Q: The target is the archaeal UPF0146 protein AF_0739.1: MFMLQIADYIAENYRGKVVEVGIGRFTAVAELLARRGFEVFATDVVERRAPEGCRFYVDDVTKPNLKIYEGASLIYSLRPPPELFSAIVEVSRKVGADCLIKPLYGDYMEARIVNYKGAQFYLIRRENYD
The starting design is a 74-residue minibinder: MKPYSEMTPLERAIVDPDFSMAEFDEELQRRQVAAVAEAQRRLGVRRLDPRVWDAVLDATYDELAAAVEAARAQ

The two are predicted to dock like this:
Amino acid sequence: MFMLQIADYIAENYRGKVVEVGIGRFTAVAELLARRGFEVFATDVVERRAPEGCRFYVDDVTKPNLKIYEGASLIYSLRPPPELFSAIVEVSRKVGADCLIKPLYGDYMEARIVNYKGAQFYLIRRENYD
Amino acid sequence: MKPYSEMTPLERAIVDPDFSMAEFDEELQRRQVAAVAEAQRRLGVRRLDPRVWDAVLDATYDELAAAVEAARAQ
Repeated sequence: MFMLQIADYIAENYRGKVVEVGIGRFTAVAELLARRGFEVFATDVVERRAPEGCRFYVDDVTKPNLKIYEGASLIYSLRPPPELFSAIVEVSRKVGADCLIKPLYGDYMEARIVNYKGAQFYLIRRENYD
Repeated sequence: MKPYSEMTPLERAIVDPDFSMAEFDEELQRRQVAAVAEAQRRLGVRRLDPRVWDAVLDATYDELAAAVEAARAQ
């Protein structure tokens, strides 16, 4: 339920290129966005099969290849390890993208919480960096 | 057959032609929270290395997906 609500939120509020950090096995959000016409890049620290309609790159967000992220309107991550939150935000800040993080239940960060149709996630808009 | 309101998400997935990814995701989240906590306990750490985190989430996904597929094949 909540992950598909996040896909709807992204589709309503963003356009163009988006990047999912740490795609893992759960590809439904990336694939839905691709079907809705987004240019979707997915990253992970291990090799993965590209989600349908998406591009995939091996990348460590703590030592990022910024070219993967350039031009993105949004960088988002679903259930990332908490120690990666700051790295995801930093990449987003560097390329001027908004940042959306949906933590695993019980994990928190210091950022604005958005509540969208029952889904709760953290959102940092690019004008609010620094 | 027991009432639908008394079924687990997995049991509902077996009998409901309208089962959604939302029900799968809710059960997955519960299992992933538990699996992360267990890995932390067994390794004696407060935070998992990110590669271990990814492996735990992947294994938990694969286990749940296999259980749903096995249930549907019956």
How does it sit?

A: All structures and outcomes here come from prediction, not measurement, and may not reflect real binding. The binder presents its second and third helices. On helix 2, D25 and Q32 engage target R79, while V33 and V36 cover target L104. On helix 3, W53 rests against target P80, P81 and P82, and D58 and D62 pair with target R25. Each design makes swaps in the parent, the best binder so far.

Q: How does D25F+R47K+L48Q fare against the parent?

A: Far worse, in the prediction, with no reliable placement. Phenylalanine cannot replace D25's salt bridge to target R79, a likelier cause than the swaps at loop positions 47 and 48, which only graze the target.

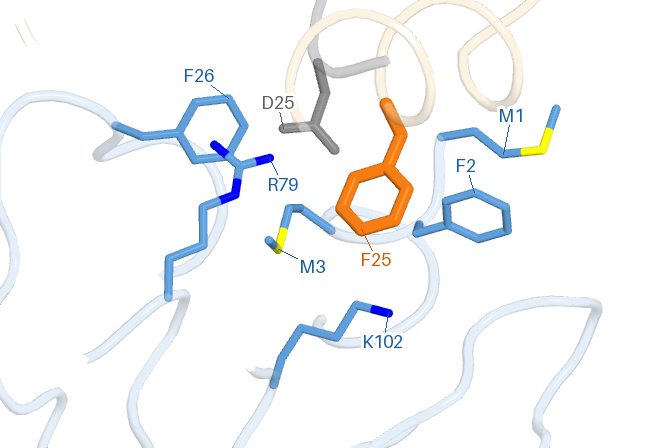
D25F on the parent's pose near target M3, F26 and R79, with the old side chain gray, the new orange and the target blue. Here and below, any dashes link polar atoms that lie close in one sampled model; the description keeps to bonds found in a majority of the models.

Q: Following D25L+L28V+L48I, how does binding compare?

A: Predicted binding is much weaker, and the pose is uncertain. Leucine might suit target M3 and F26 beside position 25, but offers target R79 no charge. L28 and L48 are marginal contacts.

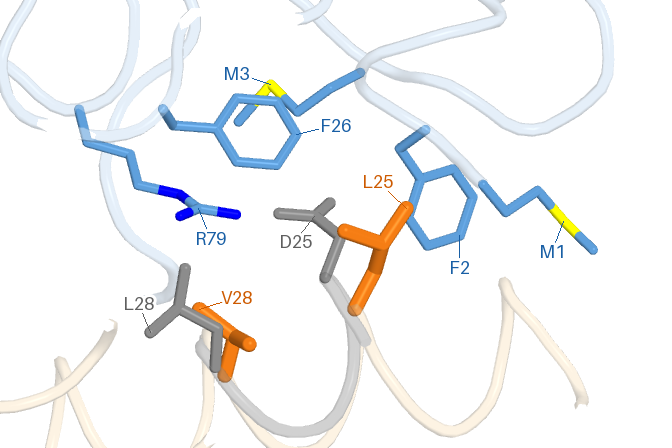
D25L+L28V on the parent's pose near target M3, F26 and R79.

Q: If I order D25L+L48N+D58H, should I expect better or worse binding?

A: Much worse; no convincing complex emerges. Two acids go at once: D25, which pairs with target R79, and D58, which bridges target R25 and R48. Either loss could matter.

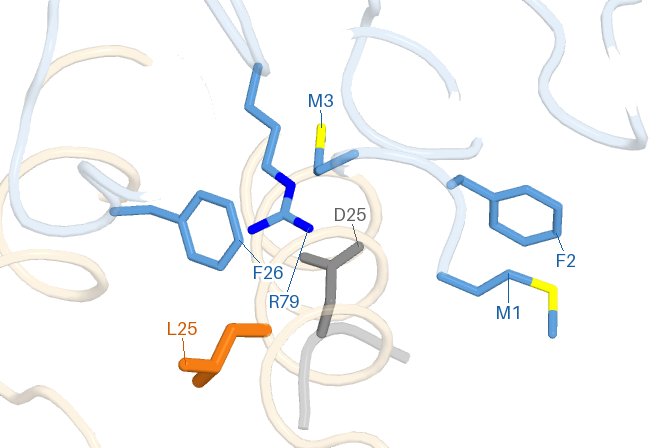
D25L on the parent's pose beside target F26 and R79.

Q: How does L28M+D62G fare?

A: It is predicted to fare far worse, without a settled pose. Glycine removes D62's salt bridge to target R25 and may loosen helix 3, though L28M could contribute.

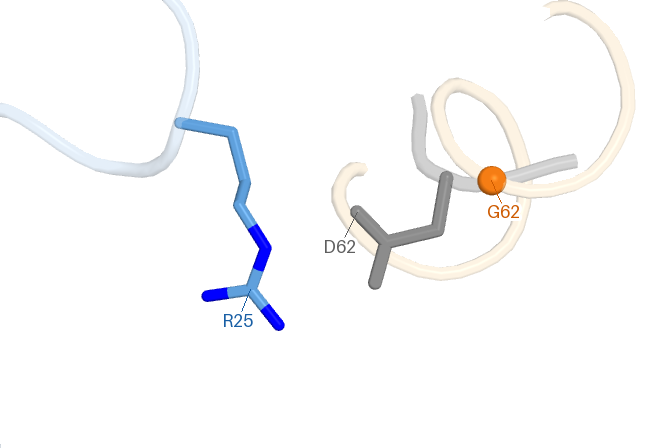
D62G on the parent's pose next to target R25.

Q: How does binding compare after D25F+L28A?

A: Expected binding falls sharply, and docking is unreliable. Every design replacing D25 with a hydrophobic residue loses its pose, suggesting the acid matters, although that swap never comes alone.

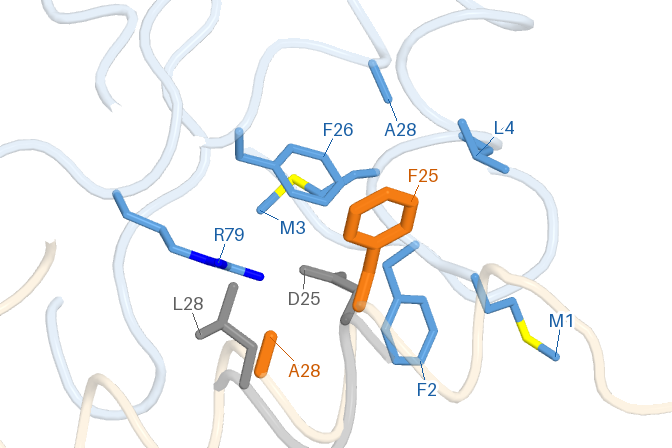
D25F+L28A on the parent's pose near target M3, L4, F26 and R79.

Q: Would M21F+E23S+V36E bind better or worse?

A: Far worse, as modelled, with no dependable pose. V36E puts a charge against greasy target L104, and M21F adds bulk by target L4 and F26. E23 has no lasting contact to lose.

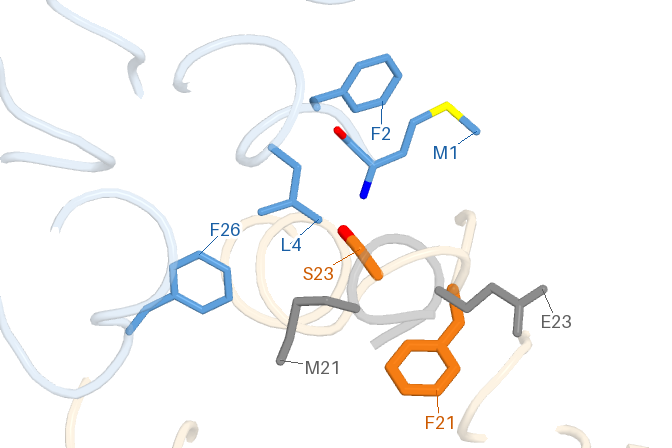
M21F+E23S on the parent's pose near target M1, L4 and F26.

Q: How does R51W+Y61S fare?

A: Much worse: the prediction cannot place it reliably. Serine gives up the broad ring that Y61 lays against target R25 and F26, while tryptophan may fit poorly where R51 meets target V45.

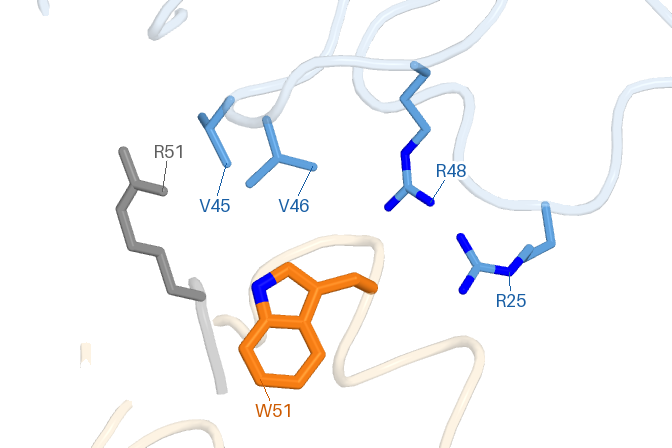
R51W on the parent's pose near target V45, V46 and R48.

Q: Following Q32L+P50M, how does it bind?

A: Far more weakly by prediction, with its position unresolved. Leucine cannot make Q32's hydrogen bond to target R79, and methionine replaces a compact proline nestled against target P81, E83 and L84.

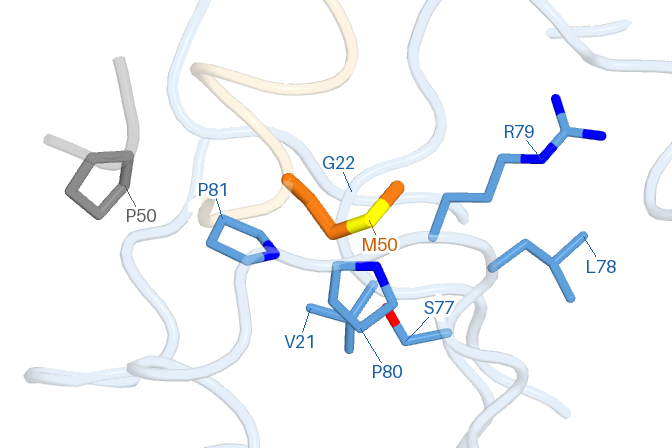
P50M on the parent's pose near target R79, P80 and P81.

Q: Should I expect better or worse from A39L+E69R?

A: Much worse, with no trustworthy pose. Neither binder position makes a lasting contact with the target, so the contacts don't explain this.

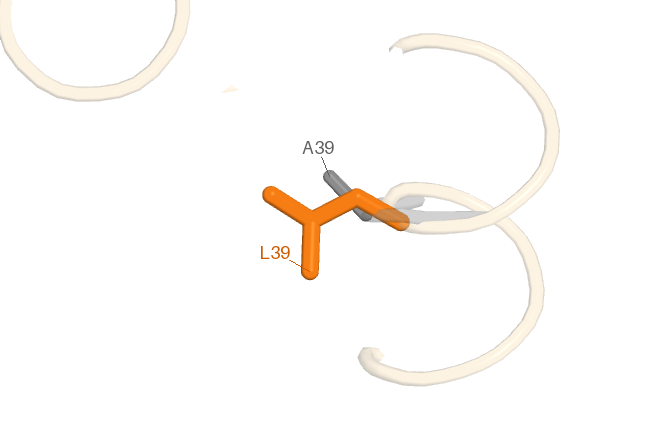
A39L on the parent's pose, with no target residue close enough to draw.

Q: How does A22L+Q29K+D58E fare?

A: Far worse in the model, which finds no firm arrangement. Q29K brings positive charge near target R79, plausibly repelling it. A22L enlarges a residue touching target M1, while D58E lengthens an acid but keeps its charge.

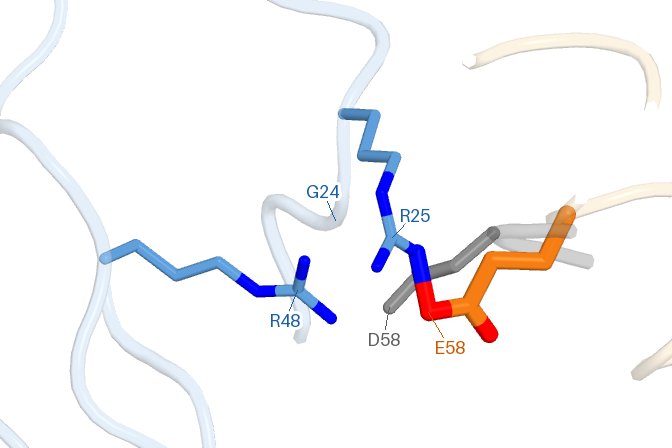
D58E with target G24, R25 and R48.

Q: How does binding compare following A22K+L48M+R51N?

A: It is computed to be much weaker, and the placement is doubtful. R51N shortens the side chain reaching target V45, A22K changes the contact with target M1, and L48M lies at the fringe. No single cause stands out.

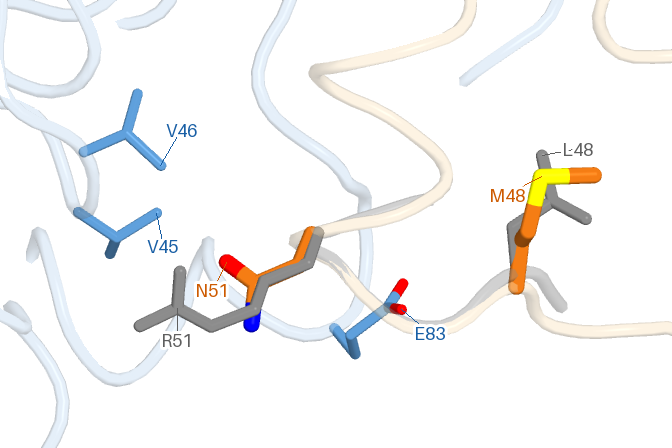
R51N+L48M on the parent's pose near target V45, V46 and E83.

Q: Is M21E+A22R better or worse?

A: Better, by prediction, so it becomes the parent. M21 lies against target L4 and F26, whereas E21 only brushes target L4 and A28. R22 still touches target M1 but lacks A22's backbone hydrogen bond to it. These thinner contacts don't explain the gain.

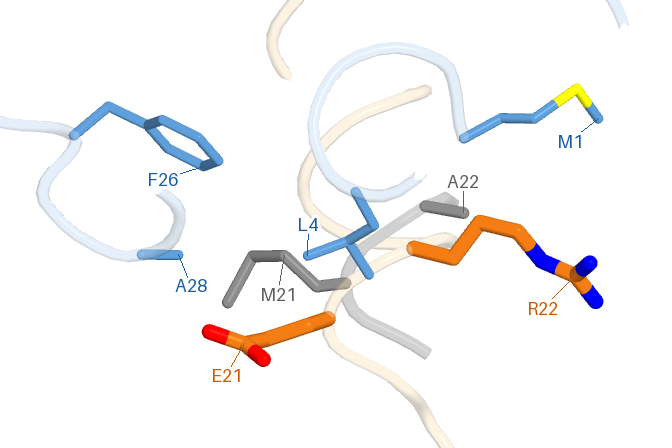
M21E+A22R with target M1, L4, F26 and A28.

Q: How does R47L+D58E fare against this parent?

A: It is predicted to fare worse, so the parent stays. E58 keeps both salt bridges, to target R25 and R48. L47 retains R47's contact with target E83 and adds target P82, and binder Q32 now touches target L104. Losing positive charge near E83 or lengthening the acid might be the cost, but added contacts evidently guarantee nothing.

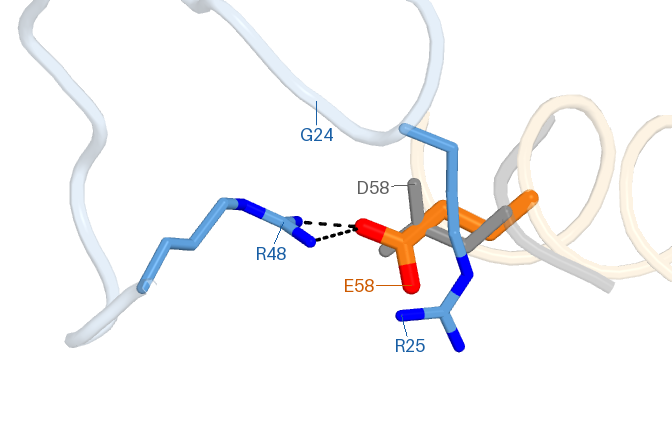
D58E beside target G24, R25 and R48.

Q: Following M7R+Q32R+V45S, how does it bind?

A: Much more weakly, as predicted, without a credible pose. Q32R replaces a hydrogen-bond partner of target R79 with a like charge. The binder's M7 and V45 make no consistent contacts, which makes Q32R the natural suspect.

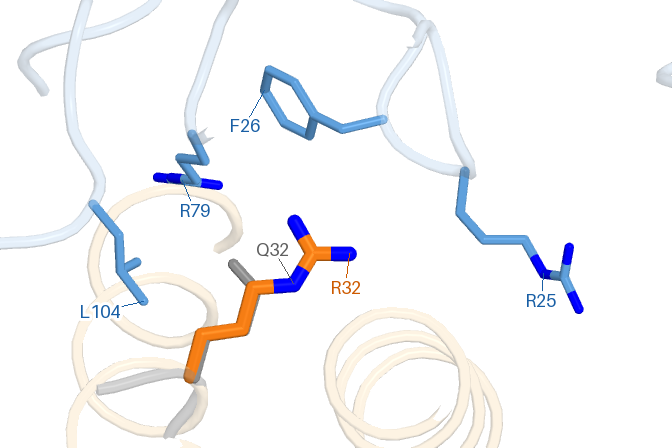
Q32R on the parent's pose near target R25, F26, R79 and L104.

Q: Would Q32R+W53Y be better or worse?

A: Far worse, in the prediction, and it cannot be docked with confidence. Arginine again faces target R79. Tyrosine also shrinks the ring lying against the target's prolines and L104, so the two effects are entangled.

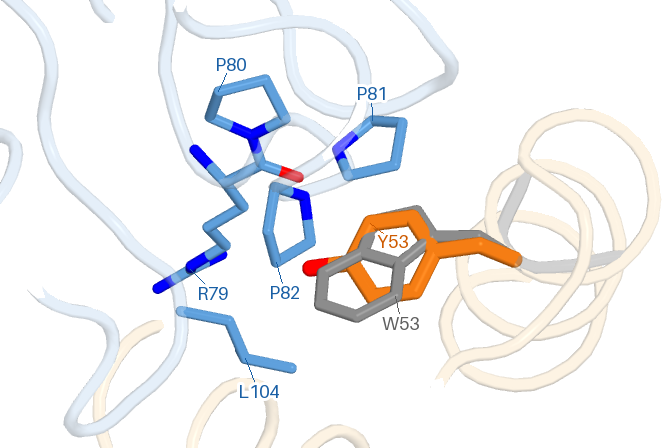
W53Y on the parent's pose near target R79, P80, P81, P82 and L104.

Q: How does Q29E+A37G+W53Y fare?

A: It is predicted to fare better and becomes the parent. In the previous parent, Q29 hydrogen-bonds to target R79 and the backbone of target L104. E29 instead forms salt bridges with target R79 and K102, hydrogen-bonds to the backbone of target Y105, and lies against L104.

Y53 keeps tryptophan's hydrogen bond to the target's R79 backbone and its contacts with P80, P81 and L104, trading P82 for more contact with R79. Position 37 stays clear of the target. The new salt bridges plausibly drive the gain, though no swap is isolated. Tyrosine is tolerated here, which points to Q32R as the trouble in Q32R+W53Y.

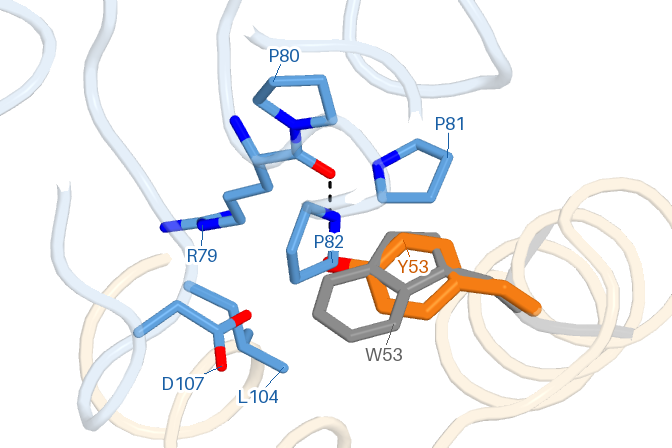
W53Y with target R79, P80, P81, P82, L104 and D107.

Q: Which design is best overall?

A: The one carrying M21E+A22R+Q29E+A37G+W53Y, with a confidently modelled interface and far better predicted binding than the start: MKPYSEMTPLERAIVDPDFSEREFDEELERRQVAAVGEAQRRLGVRRLDPRVYDAVLDATYDELAAAVEAARAQ

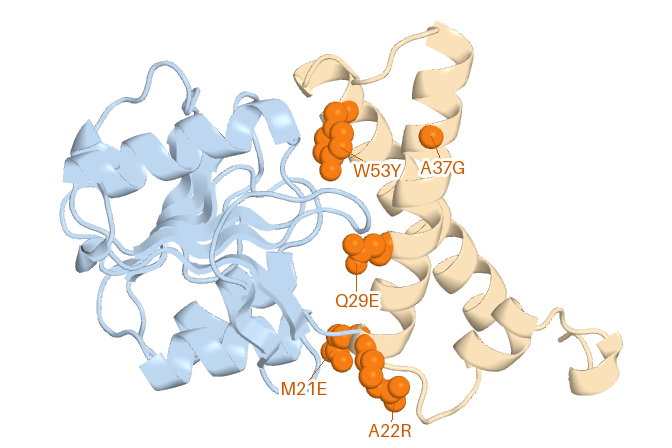
The final complex, with the target pale blue, the binder pale orange and changed side chains as orange spheres.

Q: What does this target want from a binder?

A: The predictions favor acids facing its basic residues: binder D25 and E29 at target R79, with E29 also reaching K102, and binder D58 and D62 at target R25, with D58 also reaching R48. Binder Q32 supplies a neutral hydrogen bond to R79.

They also favor nonpolar cover between those charges: binder V33 and V36 on target L104, P50 on target P81, Y61 across target R25 and F26, and an aromatic at 53 that lies on target P80 and P81 while hydrogen-bonding to the R79 backbone. Binder positions 21 and 22, at the edge, can accept charged side chains.

Designs fare poorly in the predictions when they put hydrophobic residues at 25, positive charge at 29 or 32, or charge at 36, or strip the side chains at 61 or 62. Because swaps always come in groups, each of these preferences remains an inference.